User: The target is an Rrf2 family transcriptional regulator from Candidatus Sungbacteria.

Target sequence: MRHSKESKGMRRKIDYAIILVDRLKRAKELFVDVSVVAHESLLPYAFLEKVAQELKRKGLLESKRGAGGGYRLAKTHRKVSTGEIINLFYRPYEVCPLLRNKKGR

Starting minibinder: SEPEEFYEFYQYALSLDFEGLVALWQQIEQYIATTKDEKQRRIAKMMRRYVDFVLLILVRRRYEEGELGEEEEEEEAEQ

In silico complex, binder last:
Amino acid sequence: MRHSKESKGMRRKIDYAIILVDRLKRAKELFVDVSVVAHESLLPYAFLEKVAQELKRKGLLESKRGAGGGYRLAKTHRKVSTGEIINLFYRPYEVCPLLRNKKGR
Amino acid sequence: SEPEEFYEFYQYALSLDFEGLVALWQQIEQYIATTKDEKQRRIAKMMRRYVDFVLLILVRRRYEEGELGEEEEEEEAEQ
Repeated sequence: MRHSKESKGMRRKIDYAIILVDRLKRAKELFVDVSVVAHESLLPYAFLEKVAQELKRKGLLESKRGAGGGYRLAKTHRKVSTGEIINLFYRPYEVCPLLRNKKGR
Repeated sequence: SEPEEFYEFYQYALSLDFEGLVALWQQIEQYIATTKDEKQRRIAKMMRRYVDFVLLILVRRRYEEGELGEEEEEEEAEQ
């Protein structure tokens, strides 16, 4: 219990991911602006946007810019379950430190 | 008989903490992926749906209590 300081941030991210995806499921094929989700769920916009970007990076979401844009579930993941979403964060290879895209090289 | 078995499974799932539910979900998923028995696969898929639902309940509960802040560490009840 006391040794789970990093899992605190992971659980919060998972919680927000579940809420975001549940909302996107109800929009079906429409893109939803994160500001709409933040307003409806009373969650912080900045954190939801970070979660959306991470889910897009994991292949679960896709995004669109401009009017009528936002995020939606990728076609192959429209029926993603709560457990599948959570498992994305618990898979060893997905949690991996290969986030070097930040550095450019 | 079938409904009664799922009811007991559901109550068991409700007794697990988040990590236990994730582990259970992963075990069921592995079974679904490897079993050759279609009837058992259908049963396991139903069990997975119950676990998915309980996971959602826990996520919602944490979200609604997100201001606990205190980390809910409320001392673990020492006993």

All structures and outcomes here are computed predictions, with no experimental confirmation.

Do the binder replacements p.Glu19Leu, p.Leu55Ala, p.Tyr63Arg and p.Glu76Asp reduce its affinity for the target?

Advisor: Yes, they sharply reduce predicted affinity, so the starting design remains the parent sequence. In the parent, binder Leu55 rests against target Ile86, while binder Tyr63 covers target Ile19 and Leu43 and hydrogen-bonds to the Ser41 backbone. Binder Glu19 and Glu76 make little or no contact. The variant has no reliable pose. Lost hydrophobic packing is a plausible cause, though no single replacement can be blamed.

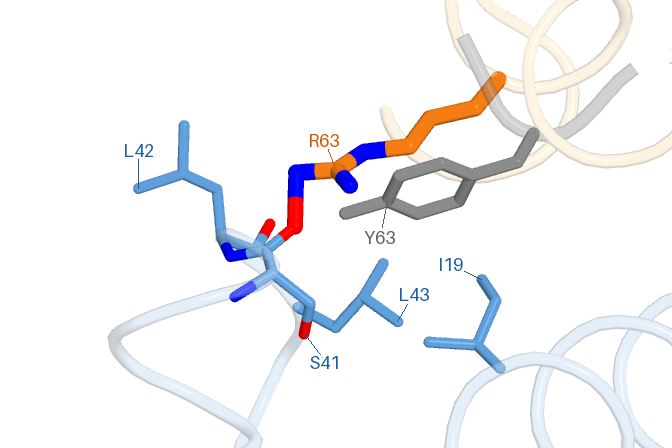
The p.Tyr63Arg site, with the old side chain gray, the new one orange, and target Ile19, Ser41, Leu42 and Leu43 blue. Each close-up shows one of several predicted models, with close polar atoms joined by dashes; the text goes by what most predictions agree on, which may be fewer bonds.

User: Is the variant with p.Val22Gln, p.Leu55Asp and p.Leu56Ala a poorer binder than the parent sequence?

Advisor: Yes, it is predicted to be far poorer. Binder Val22 originally meets target Ile86 and Tyr90, binder Leu55 shares Ile86, and binder Leu56 grazes target Ile18 and Thr82. The variant cannot be placed with confidence, perhaps because an amide and a carboxylate are costly to bury against nonpolar side chains.

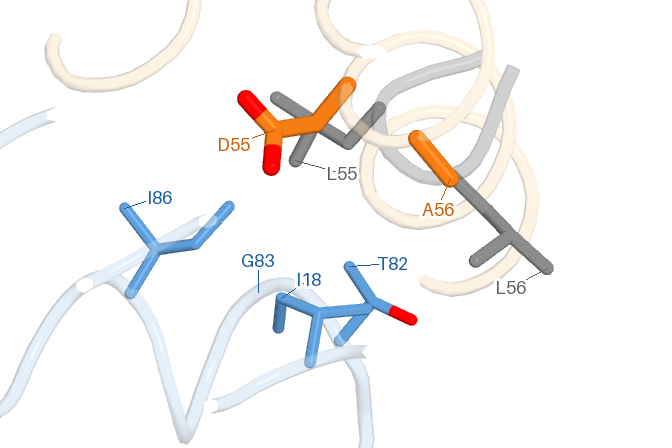
The p.Leu55Asp and p.Leu56Ala sites overlaid on the parent's pose, with target Ile18, Thr82, Gly83 and Ile86.

User: Could p.Asp52Asn, p.Arg62Val and p.Glu73Asp boost binding?

Advisor: No, they are expected to reduce it greatly. In the parent sequence, Asp52 hydrogen-bonds to the target's Gly83 backbone, and Arg62 forms a salt bridge with target Asp15 while lying against the like-charged target Arg11. Binder Glu73 has no stable partner. No dependable pose emerges, but valine cannot form that salt bridge, which may contribute.

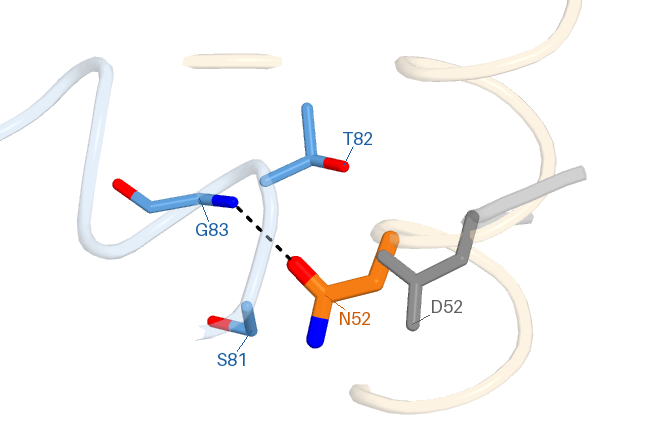
The p.Asp52Asn site with target Ser81, Thr82 and Gly83.

User: Tell me whether p.Trp25Ser, p.Leu56Ile and p.Glu73Asp improve affinity.

Advisor: No, predicted affinity drops steeply. Binder Trp25 lies across target Gly83, Glu84 and Asn87, a surface that serine is too small to cover. The other replacements are conservative and affect positions with little or no contact. Losing the ring is the likeliest cause, although the variant's placement is uncertain.

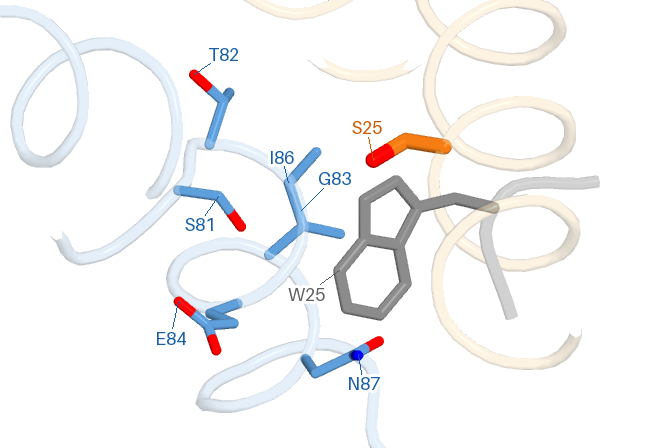
The p.Trp25Ser site with target residues including Gly83, Glu84 and Asn87.

User: Do p.Phe18His, p.Leu55Tyr and p.Tyr63Ser make this a better binder?

Advisor: No, a much worse one in the prediction, with no convincing pose. Binder Phe18 normally nestles among target Ile14, Ile86 and Tyr90. Histidine is more polar, tyrosine at binder position 55 may crowd target Ile86, and serine at 63 gives up the ring covering target Ile19 and Leu43. Any of these could matter.

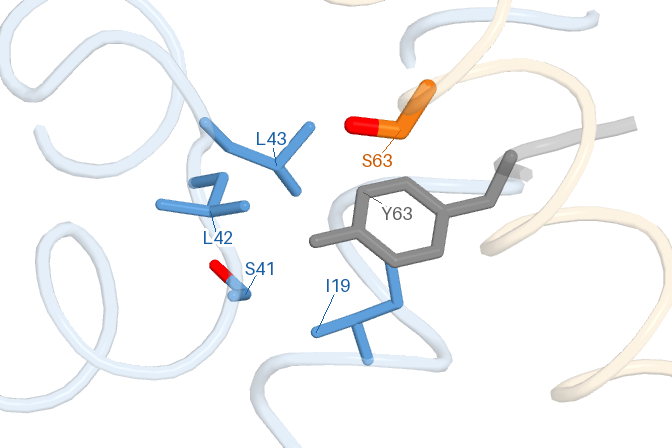
The p.Tyr63Ser site with target Ile19, Ser41, Leu42 and Leu43.

User: Do p.Val59Leu, p.Tyr63Thr, p.Glu71Gln and p.Glu76Val reduce affinity?

Advisor: Yes, they reduce modelled affinity. The binder shifts, and its residue 59 moves from target Asp15 and Ile18 to Arg11, Ile14 and Asp15. Binder Thr63 keeps none of the tyrosine's contacts, and binder Arg62 loses its salt bridge. These losses seem to outweigh new packing of binder Leu56 against target Ile18. Binder positions 71 and 76 stay unengaged, and the parent sequence stands.

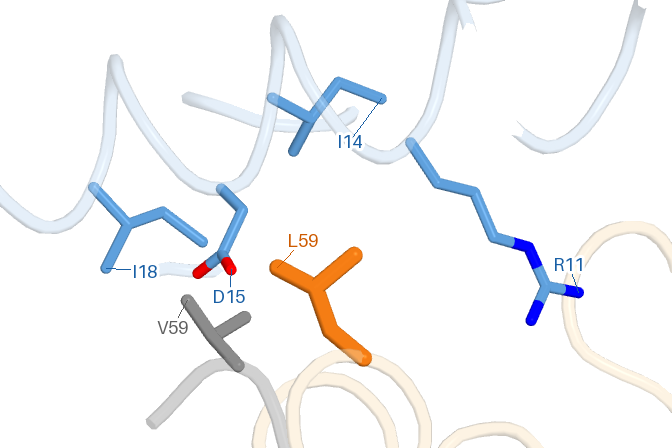
The p.Val59Leu site with target Arg11, Ile14, Asp15 and Ile18.

User: Is the p.Glu65Arg variant a poorer binder than the parent sequence?

Advisor: No, it is predicted to bind better and becomes the parent sequence. Position 65, in the binder's third helix, has no lasting target contact before or after. The pose adjusts, bringing binder Val59 against target Ile19 and binder Arg60 near the like-charged target Arg26. The extra packing may help, but no direct contact explains the benefit of this charge reversal.

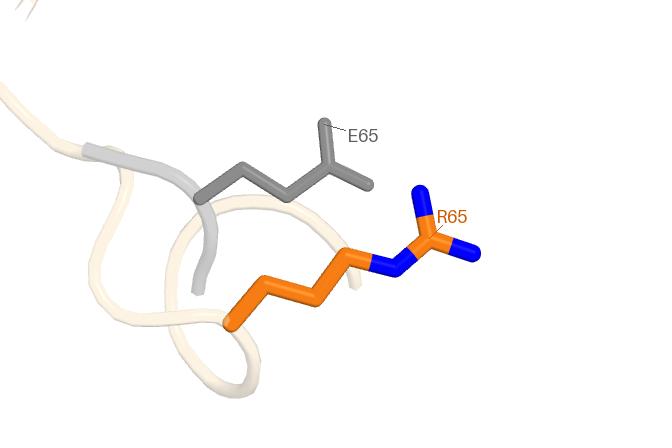
The p.Glu65Arg site, with no target residue near enough to draw.

User: Could p.Val22Ala, p.Asp52Asn and p.Glu75Asp boost binding?

Advisor: No, computed binding falls a long way. In the parent sequence, Val22 touches target Ile86 and Tyr90, Asp52 hydrogen-bonds to target Ser81 and the Gly83 backbone, and Glu75 has no steady partner. Trimming the valine while neutralizing the aspartate might loosen this patch, but without a trustworthy pose the cause stays open.

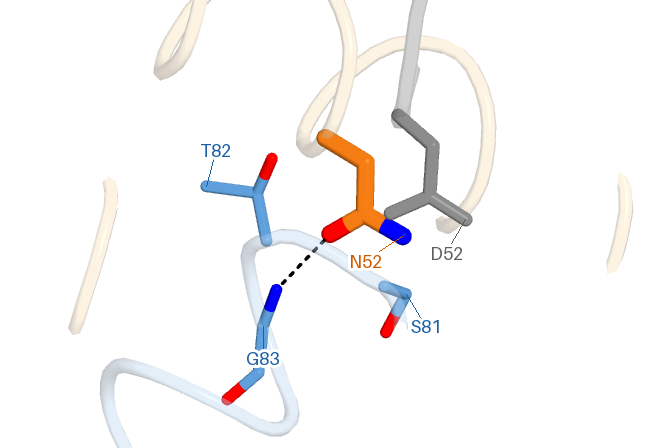
The p.Asp52Asn replacement beside target Ser81, Thr82 and Gly83.

User: Tell me whether p.Glu72Asp improves affinity.

Advisor: No, predicted affinity is about steady, and the replacement is not kept. Binder loop residue Glu72 only brushes target Lys8 and Arg11, whereas the shorter aspartate settles against target Arg12. Binder Arg60 loses both a salt bridge with target Asp22 and its unfavorable closeness to target Arg26, so the effects may cancel.

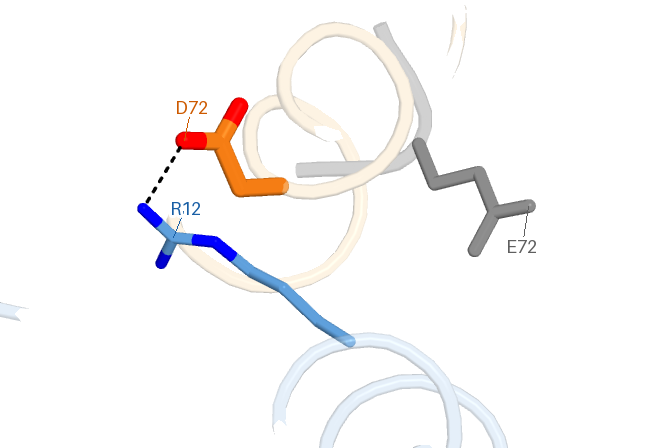
The p.Glu72Asp site with target Arg12, the previous binder overlaid on the new pose.

User: Do p.Trp25Ser, p.Arg60Thr, p.Leu68Val and p.Glu73Tyr make this a better binder?

Advisor: No, it is modelled as far worse, and its position on the target is unresolved. The binder again gives up the Trp25 ring, along with the Arg60 charge that pairs with target Asp22. Its Leu68, which contacts target Asp15, Ile19 and Leu43, is shortened, while its Glu73 has only a faint contact with target Arg12 to lose. Both variants with serine at 25 fare badly, though neither isolates it.

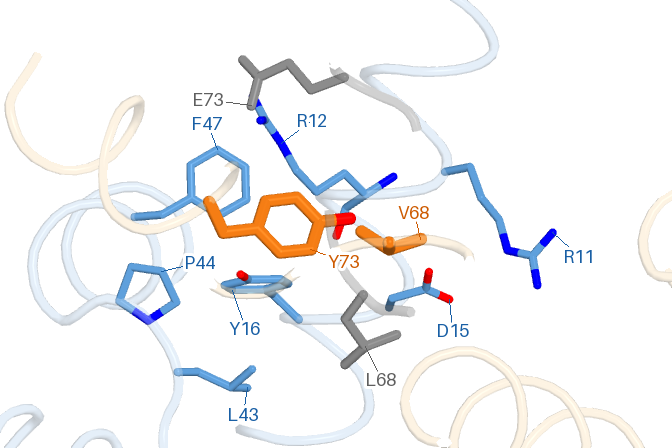
The p.Glu73Tyr and p.Leu68Val sites overlaid on the parent's pose, with target residues including Arg12, Asp15 and Leu43.

User: Do p.Gln40Lys, p.Asp52Asn and p.Arg60Leu reduce affinity?

Advisor: No, they raise predicted affinity, and all three enter the parent sequence. Binder Leu60 skims target Ile19 and Asp22, giving up the salt bridge but also the likely repulsion from target Arg26. Binder Asn52 keeps the bond to target Gly83 but not Ser81, and binder position 40 remains unengaged. As the pose shifts, binder Leu56 reaches target Asp22 and binder Tyr63 hydrogen-bonds to target Asp15, while binder Leu68 loses some packing. Asparagine at 52 is thus tolerated here, suggesting that its earlier setbacks depend on the surrounding sequence.

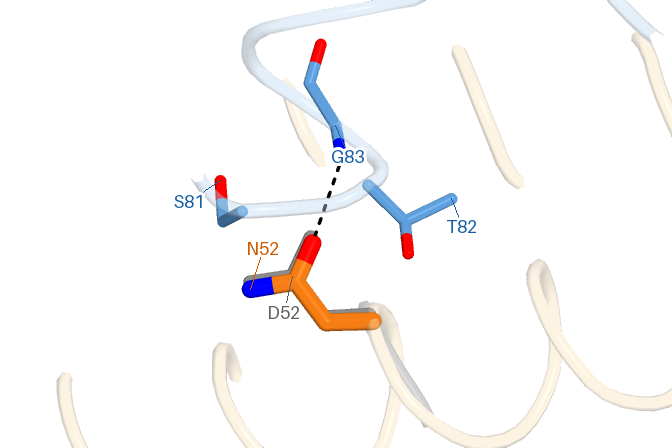
Target Ser81, Thr82 and Gly83 around p.Asp52Asn.

User: Is the variant with p.Gly20Asp, p.Val22Ala and p.Glu75Asp a poorer binder than the parent sequence?

Advisor: No, it is a better binder by prediction and becomes the parent sequence. In the binder's second helix, Gly20 has no stable contact, but Asp20 hydrogen-bonds to target Tyr93 and leans on Val95. Binder Ala22 leaves target Ile86, keeps Tyr90 and forms a backbone hydrogen bond to Asn87. Binder position 75 stays free.

In the altered pose, binder Tyr12 engages target Val95 and Cys96, while binder Trp25 and Gln26 release target Asn87. Since p.Val22Ala and p.Glu75Asp also occur in a much poorer variant, Asp20 is a plausible driver, though it is not tested alone.

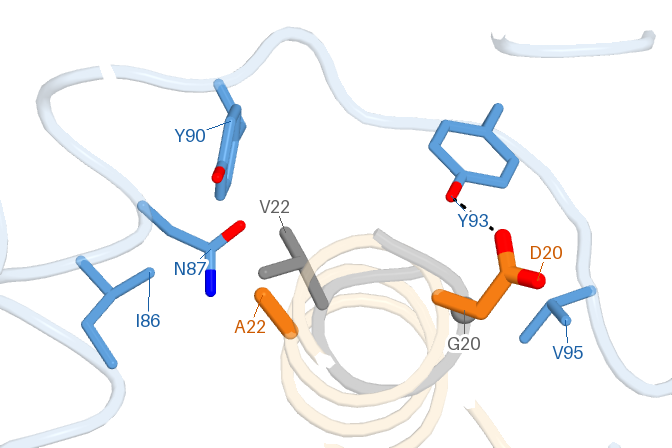
The p.Val22Ala and p.Gly20Asp sites with target Ile86, Asn87, Tyr90, Tyr93 and Val95, the previous binder overlaid on the new pose.

User: Could p.Glu19Thr, p.Arg49Ser and p.Glu71Asp boost binding?

Advisor: No, they are predicted to weaken it severely. Binder Glu19 now hydrogen-bonds to target His3, rests on Tyr90 and makes a backbone hydrogen bond to Tyr93, whereas threonine hardly reaches the two tyrosines. Binder residue 71 loosens from target Arg12, and binder position 49 has no partner either way. Despite some new packing, binder Asp20 and Ala22 lose their backbone hydrogen bonds to the target, so the start of the second helix may be seated less well.

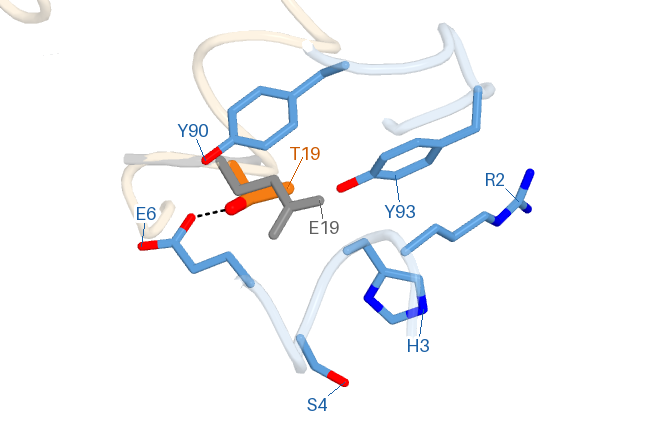
The p.Glu19Thr site with target residues including His3, Tyr90 and Tyr93.

User: Tell me whether p.Leu16Tyr, p.Ala22His, p.Leu56Glu and p.Leu60Ala improve affinity.

Advisor: No, computed affinity drops heavily. Binder His22 hydrogen-bonds to target Gly83 and Asn87, and binder Glu56 adds a hydrogen bond to target Thr82, which the leucine only packs against. However, the pose moves: binder residue 16 loses target Val95, binder Tyr12 loses Val95 and Cys96, and binder Phe18 loses Tyr90. Binder residue 60 also gives up a slight contact with target Ile19. The new polar bonds apparently cannot make up for that lost grip on the target's loop.

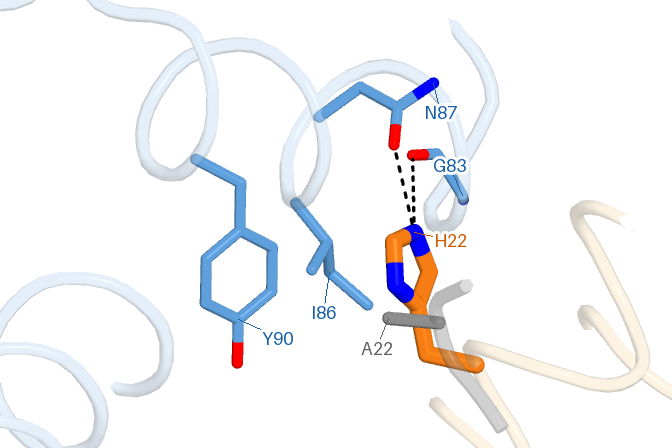
The p.Ala22His site with target Gly83, Ile86, Asn87 and Tyr90.

User: Do p.Tyr10Ala, p.Ile28Val, p.Ala33Lys and p.Leu68Phe make this a better binder?

Advisor: Yes, they are predicted to, and all four join the parent sequence. Binder Leu68 touches target Asp15 and makes a backbone hydrogen bond to Tyr16, while phenylalanine spreads over target Asp15, Tyr16, Ile19 and Leu43. Binder positions 10 and 33 stay unengaged, and 28 still grazes target Leu99. The broader ring probably helps, even though binder Val59 and Glu71 lose contact with target Asp15 and Arg12, respectively, but its effect is not isolated.

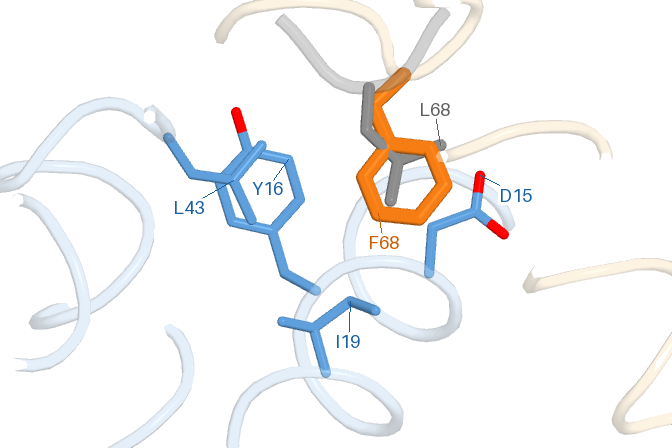
The p.Leu68Phe site with target Asp15, Tyr16, Ile19 and Leu43.

User: Do p.Leu58Ile, p.Phe68Leu, p.Gly69Asn and p.Glu74Met reduce affinity?

Advisor: Yes, they reduce expected affinity and are not kept. Binder Leu68 regains its backbone bond to target Tyr16 but loses Ile19 and Leu43, consistent with a preference for the ring. Binder Asn69 gains a hydrogen bond to the target's Leu42 backbone, while binder positions 58 and 74 still make little or no contact. The shifted pose restores some contacts with target Asn87 and Asp15 but pulls binder Tyr12 and Leu16 off target Val95, which may also cost.

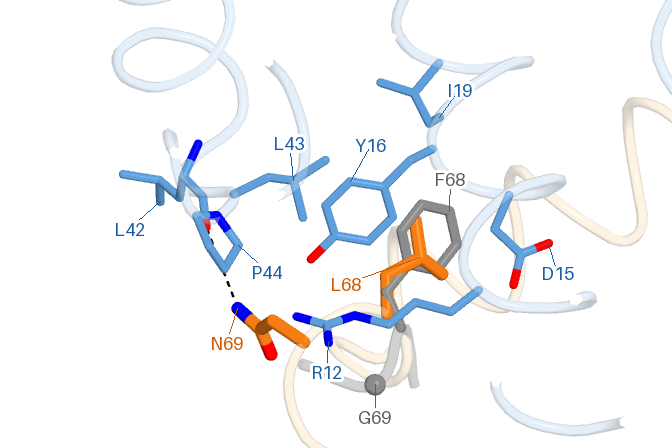
The p.Phe68Leu and p.Gly69Asn sites with target residues including Tyr16, Ile19, Leu42 and Leu43.

User: Which design is best overall, and what does this target want from a binder?

Advisor: The best is the parent sequence formed by adding p.Tyr10Ala, p.Ile28Val, p.Ala33Lys and p.Leu68Phe. It is predicted to bind far better than the start, with a confidently modelled interface.

Its sequence: SEPEEFYEFAQYALSLDFEDLAALWQQVEQYIKTTKDEKKRRIAKMMRRYVNFVLLILVLRRYERGEFGEEEEEDEAEQ

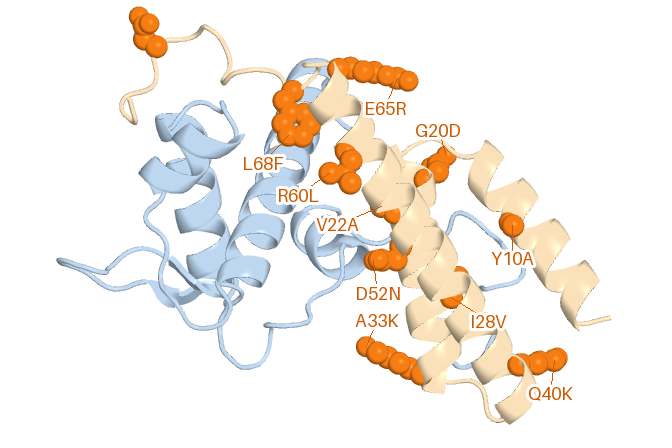
The whole final complex, with the target pale blue, the binder pale orange and side chains that differ from the start as orange spheres.

The predictions favor hydrophobic cover on two target patches. Binder Phe18 and Leu55 meet target Ile86, with binder Trp25 over neighboring Gly83 and Glu84. Binder Val59 meets target Ile18, and the aromatic binder residues Tyr63 and Phe68 cover target Ile19 and Leu43.

They also favor a hold on the target loop from Tyr90 to Cys96, through binder Tyr12, Leu16, acidic residues at 19 and 20, and a small residue at 22. Binder Asn52 supplies hydrogen bonds to the target backbone, while binder Arg62 and Glu72 pair with target Asp15 and Arg12, respectively.

Because most replacements come in groups, the cautions are inferences. The predictions disfavor shrinking the binder's rings at 25, 63 and 68, putting polar side chains at 18 or 55, shortening Glu19, removing the Arg62 charge, and trading hydrophobic packing for extra hydrogen bonds.